Student: What are the two sequences?

Tutor: The target is the bacillithiol system redox-active protein YtxJ from a candidate division Zixibacteria bacterium, possibly just one domain of it: MLKDLENIADFDKALQDSRETPVYIYKHSSSCNISRGAWRAVQELSEEKPELQFRRIMVRENRPLSTDIAQKLRVEHQSPQIILINNGVPIWSATHYGITRDTIMGALKILKSGEEES

The starting binder is a nanobody: DVQLVESGGGLVQPGGSLRLSCAASGRTFDIATMGWFRQAPGKAREFVVAIILGTDGDDAVSLEGRFTISRDNAKNTVYLQINSLRPEDTAVYYCASSVDKGGQIFVLERAYDYWGQGTLVTVSS

Folding the sequences together gives this model.
Amino acid sequence: MLKDLENIADFDKALQDSRETPVYIYKHSSSCNISRGAWRAVQELSEEKPELQFRRIMVRENRPLSTDIAQKLRVEHQSPQIILINNGVPIWSATHYGITRDTIMGALKILKSGEEES
Amino acid sequence: DVQLVESGGGLVQPGGSLRLSCAASGRTFDIATMGWFRQAPGKAREFVVAIILGTDGDDAVSLEGRFTISRDNAKNTVYLQINSLRPEDTAVYYCASSVDKGGQIFVLERAYDYWGQGTLVTVSS
């Protein structure tokens, strides 16, 4: 499932949602070829695996939100960037060419393997 | 294989600053990410800060703005700068590295392949 974040209240809701299931925050910029590959990976996964929770931020159109998110999460802003949130806390991030189907799914597997051990 | 050696720990007063170093040796060419974790007495080890060692610039994630990470481009060494020290910062600080996860930062310690032995930071109360 993929939703756009328009404001800080949408982001706060996404943090709350992450208490039920992990949430990916994807910062997108249309001005970069690297962003096309990263966006394709996010889009394909959201369609193929609708249980995955994606939220997209259009960085150029909403710079203030992107800045607020970076400050709240303490994750230096980049674009493209994806951040995995669990229980309101960032547990993984990737930038630029590091954003792929394999890295997105790999982060979730590492998170779930820790939950099984606890 | 990669060896990590921390240094710079010690006794400091509240409000002070401290700079920790982590020098990597061995198969350092493949290091993708370096970071710092800490373990306070009686608590689980927790993430502090990490940096992606990229060719086009470095990306970082931190626990708090008081923690910053930097790297020496000429060496396989990263630094943790801790400002505005508090008694709650008393812990053993560990350097960790990941060799296969380029472009990514993990907060979860199980994603890190190599660990140093730790350096003790004591903030007097």

Residues are numbered sequentially along each chain, without an antibody numbering scheme. All structures and binding changes here are computed predictions, not observations.

Student: Where does the nanobody sit?

Tutor: Its CDR3 loop runs along the target's strand from Pro90 to Thr95, next to a helix bearing Thr103, Ala107, Ile110 and Leu111. CDR2 and framework residues lie around the target's Arg74 to Glu76 loop. Each mutant is compared with the working design, the best so far.

Student: What does L108W in CDR3 do?

Tutor: It is predicted to diminish binding greatly. The binder's Leu108 rests against the target's Ile91, Ile110 and Leu111, whereas the mutant has no reliable placement. Tryptophan is probably too bulky for this hydrophobic patch.

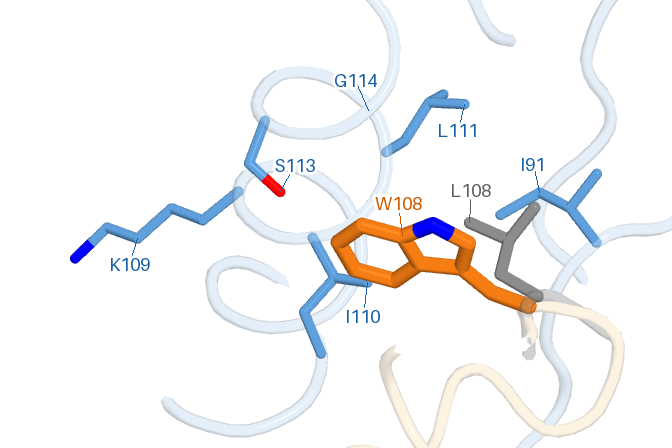
L108W, overlaid on the earlier pose near the target's Ile91, Ile110 and Leu111, with the old side chain gray, the new one orange and target residues blue. The close-ups each come from a single predicted structure, whose polar contacts are dashed; only those that persist from model to model count as bonds in the text.

Student: And V107L, next door?

Tutor: The modelled interaction gets stronger. Like valine, the binder's Leu107 touches the target's Ile91 and shares a backbone hydrogen bond with it, but it also reaches Pro90. The longer side chain seems to cover more nonpolar surface. This becomes the working design.

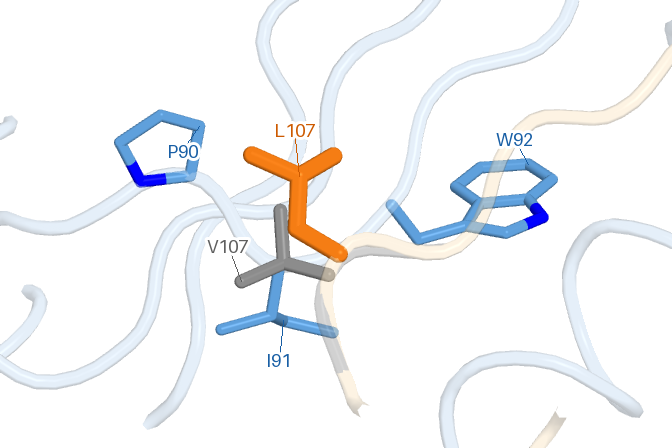
V107L beside the target's Pro90, Ile91 and Trp92.

Student: What about I105T, also in CDR3?

Tutor: That is a large predicted loss. Both residues make the same backbone hydrogen bond with the target's Ser93, so the contacts don't explain it. Perhaps the smaller, more polar threonine supports the loop less well.

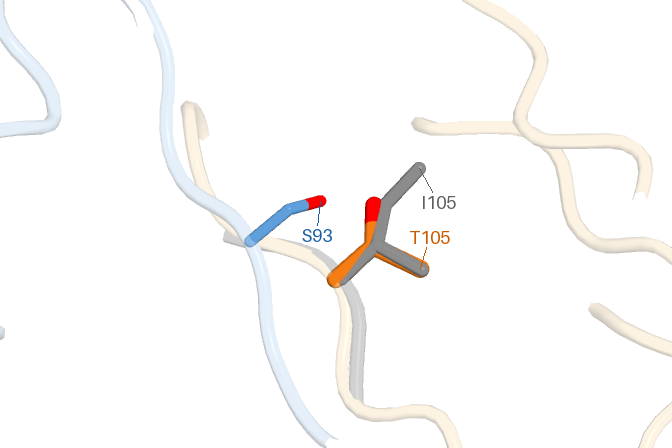
I105T next to the target's Ser93.

Student: And I105L?

Tutor: The modelled interface deteriorates, though less than with threonine. The bond to the target's Ser93 again survives. Leucine matches isoleucine in size and hydrophobicity but branches farther from the backbone, so shape may matter too.

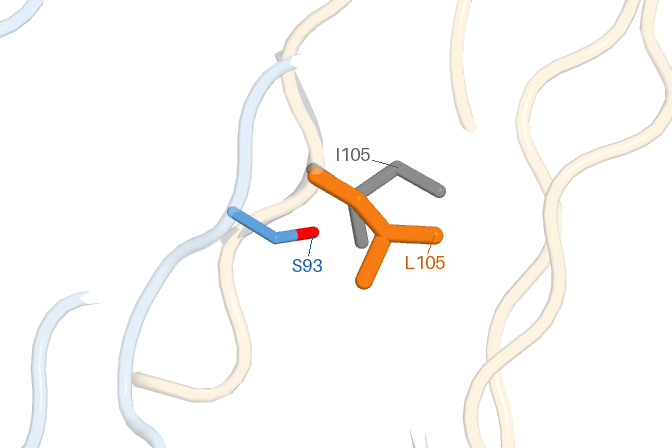
I105L with the target's Ser93.

Student: How does the CDR3 pair Q104Y+R110L fare?

Tutor: It is computed to be highly unfavorable. In the working design, Gln104 hydrogen-bonds to the target's Trp92 and lies against it and Thr103, while Arg110 hydrogen-bonds to the backbone of the target's Ile110 and Leu111. The mutant's position is uncertain, and either substitution, or both, could be responsible.

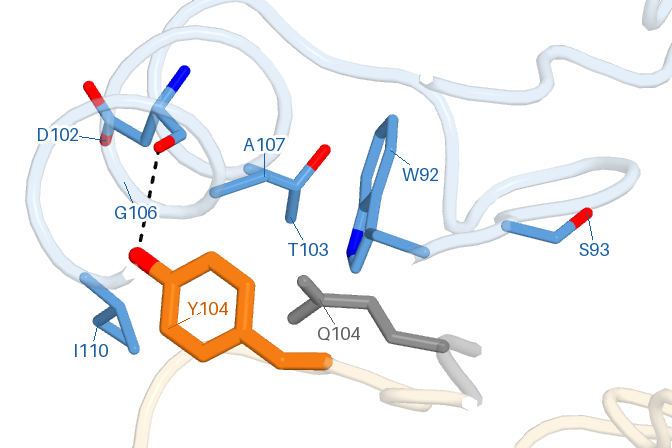
Q104Y near the target's Trp92, Thr103 and Ala107.

Student: What happens with G103E in the same loop?

Tutor: The modelled interaction gets much weaker. The binder's Gly103 shares a backbone hydrogen bond with the target's Thr95, but with glutamate no dependable arrangement emerges. There may be no room for a charged side chain, or the loop may need backbone angles that favor glycine.

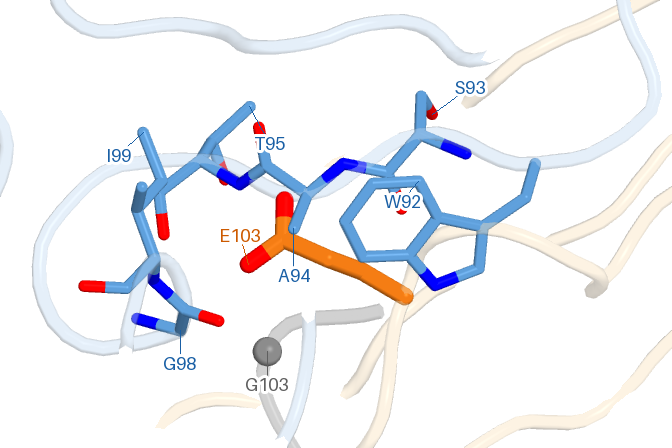
G103E, overlaid on the earlier pose near the target's Trp92, Ala94 and Thr95.

Student: And F106V?

Tutor: This brings a predicted loss. The Phe106 ring in CDR3 spans the target's Trp92, Ala107 and Ile110, bridging strand and helix. Valine retains only Ile110, apparently being too short to fill that space.

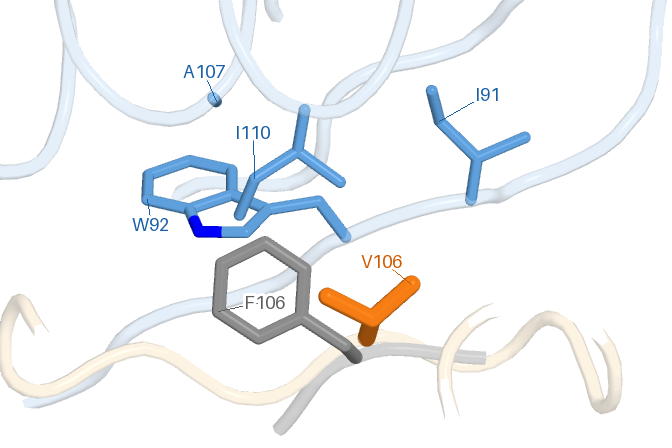
F106V among the target's Trp92, Ala107 and Ile110.

Student: What does Q104V do?

Tutor: It is predicted to diminish binding. Valine still touches the target's Trp92, but loses glutamine's hydrogen bond to it and the contact with Thr103. The binder shifts, and its Arg110 loses the bond to the target's Ile110. New framework contacts, including a salt bridge from Glu46 to the target's Arg74, evidently don't compensate. With so much moving, the cause is hard to isolate.

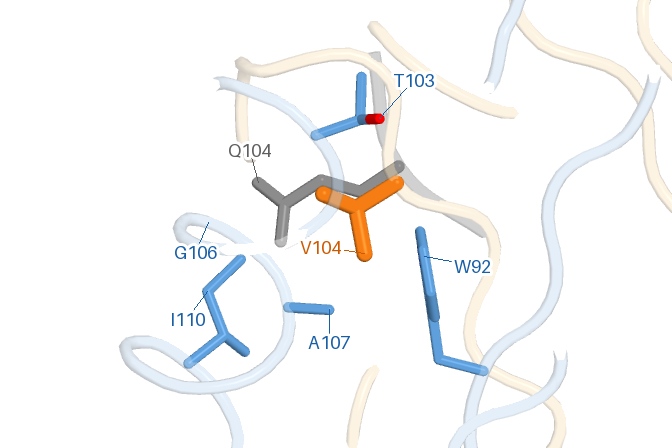
Q104V near the target's Trp92 and Thr103, with the old binder overlaid on the new pose.

Student: How about R110Y?

Tutor: The modelled interface deteriorates. Tyrosine keeps arginine's contact with the target's Gly114, but not its hydrogen bonds to the backbone of Ile110 and Leu111. Arginine's positively charged tip probably suits the carbonyls exposed at that helix end. The binder's Gly65 gains a bond to the target's Glu76, which seems insufficient to compensate.

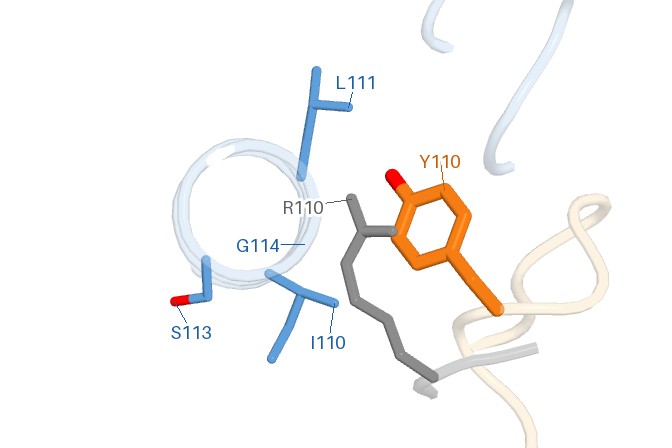
R110Y beside the target's Ile110, Leu111 and Gly114.

Student: And L107Q?

Tutor: A large predicted loss follows. Leucine covers the target's Pro90 and Ile91, while the glutamine mutant cannot be placed with confidence. A polar amide is probably a poor partner for that nonpolar surface.

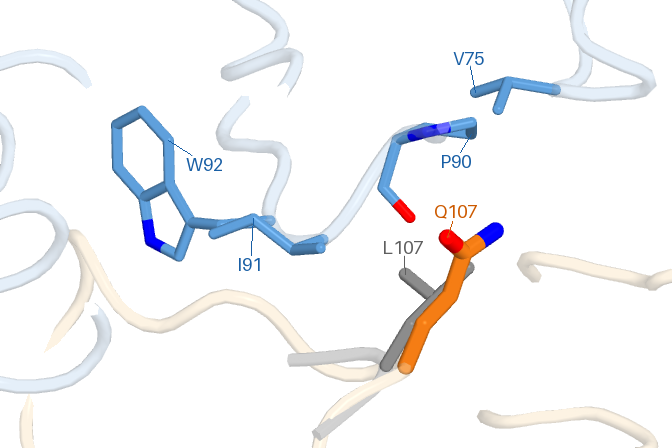
L107Q, overlaid on the earlier pose by the target's Pro90, Ile91 and Trp92.

Student: What comes of Q104G+L107G?

Tutor: The modelled interaction gets far weaker. The pair removes side chains that meet the target's Trp92 and Thr103, and its Pro90 and Ile91, and no trustworthy complex results. Glycines may also loosen the loop, but this mutant can't apportion the effect between them.

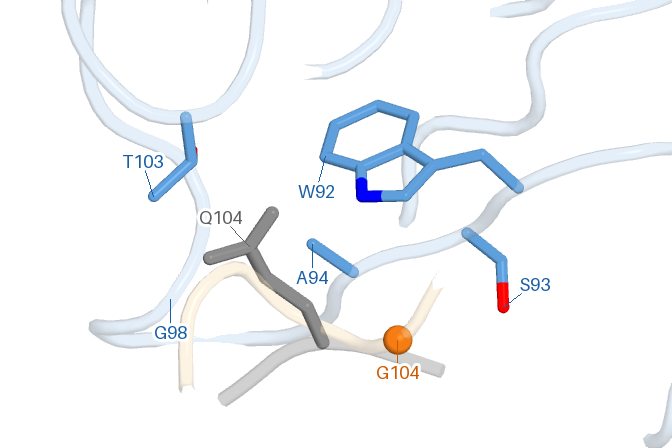
Q104G near the target's Trp92, Ser93 and Thr103.

Student: And I105G?

Tutor: That is computed to be strongly unfavorable. Isoleucine's backbone pairs with the target's Ser93, whereas the glycine mutant has no well-defined position. Together with threonine and leucine, this suggests that isoleucine's bulk and branching hold the loop in shape for strand pairing.

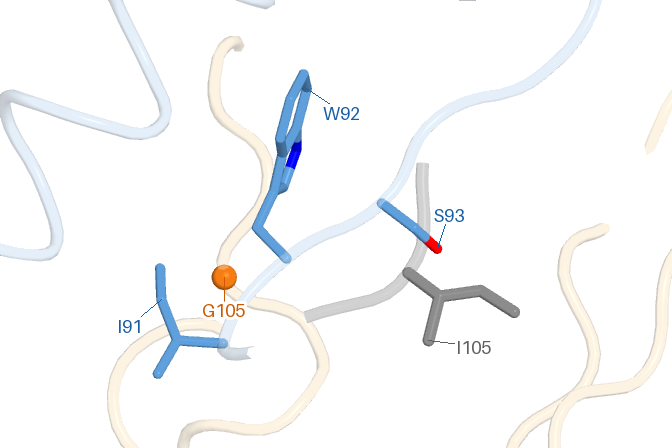
I105G, overlaid on the earlier pose along the target's Ile91, Trp92 and Ser93.

Student: What about D59Y+L107K?

Tutor: The modelled interface deteriorates sharply. Asp59, in CDR2, hydrogen-bonds to the target's Thr95 and His96, and Leu107 covers its Pro90 and Ile91. How the mutant sits is unclear. Tyrosine might disrupt the polar contacts and lysine might bring charge onto a hydrophobic patch, but their effects aren't separable.

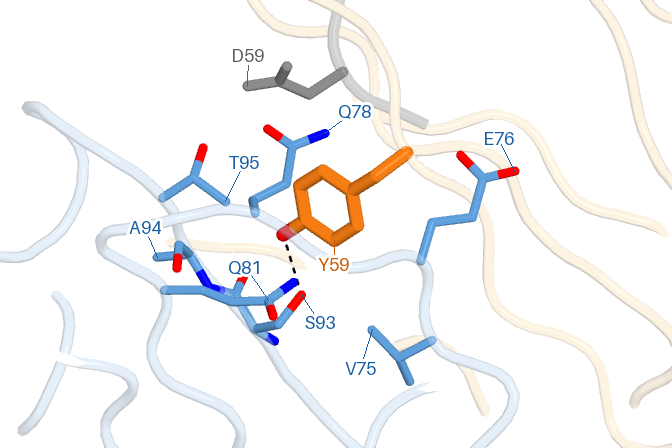
D59Y near the target's Glu76, Gln78 and Thr95.

Student: What does D56N+F106Y do?

Tutor: It is predicted to boost binding. Tyr106 keeps the ring's contacts with the target's Trp92, Ala107 and Ile110, and adds a hydrogen bond to the backbone of Gly106 there. Binder position 56, in CDR2, makes no lasting target contact before or after.

Elsewhere, the binder's Glu46 forms a salt bridge with the target's Arg74, Val61 meets Ser93, and Ser62 pairs backbones with Glu76, while Arg110 loses its bond to Leu111. The tyrosine hydroxyl is a plausible contributor, but removing the charge at 56 could matter too. Both substitutions join the working design.

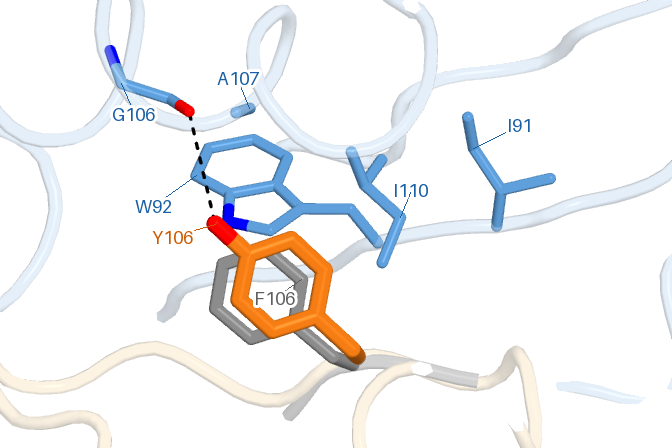
F106Y among the target's Trp92, Gly106, Ala107 and Ile110.

Student: And Q104G by itself, in this working design?

Tutor: It gives a predicted gain and is kept. Glutamine's hydrogen bond to the target's Trp92 goes, and glycine only grazes Trp92, Ser93, Ala94 and Thr103. However, the backbone of the binder's Gly103 now hydrogen-bonds to Trp92. Glycine may let the loop settle in a way that valine cannot. This hints that L107G drove the earlier double glycine's predicted loss, although the background has since changed.

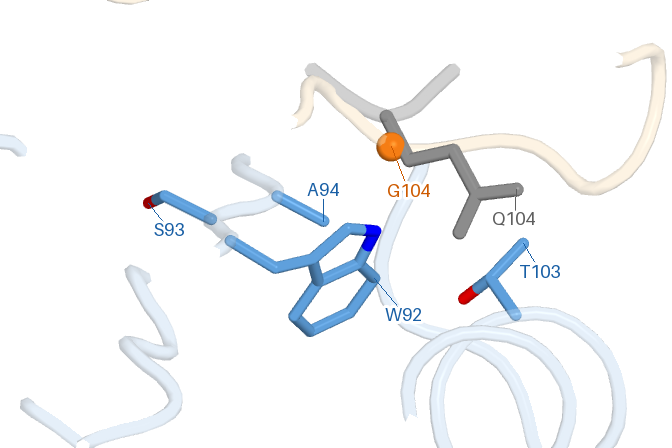
Q104G beside the target's Trp92, Ser93, Ala94 and Thr103.

Student: Which design is best overall?

Tutor: The one carrying D56N+Q104G+F106Y+V107L, whose modelled interaction is far stronger than the starting binder's and whose interface is confidently predicted: DVQLVESGGGLVQPGGSLRLSCAASGRTFDIATMGWFRQAPGKAREFVVAIILGTNGDDAVSLEGRFTISRDNAKNTVYLQINSLRPEDTAVYYCASSVDKGGGIYLLERAYDYWGQGTLVTVSS

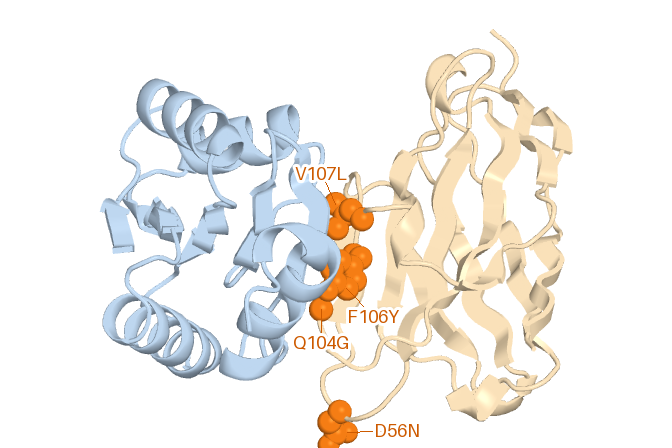
The final complex, with the target pale blue, the binder pale orange and side chains that differ from the start as orange spheres.

Student: So what does this target want from a binder?

Tutor: The predictions favor a CDR3 that pairs its backbone with the target's Ile91 and Ser93 and fills the hydrophobic surface between strand and helix. On the binder, that means isoleucine at 105, an aromatic ring at 106, and leucines at 107 and 108. The best design has tyrosine at 106, though it arrived together with D56N. Glycine is favored at 103 and, in this background, at 104, as is arginine at 110 for bonding to the helix end.

Around that core, the binder's Asp59 bonds to the target's Thr95, and its Glu46 pairs with Arg74, though neither is tested alone. The binder's Arg38 also lies near Arg74, a possible repulsion.

The predictions argue against glutamate at 103, valine at 104 or 106, threonine, leucine or glycine at 105, polar glutamine at 107, bulky tryptophan at 108 and tyrosine at 110.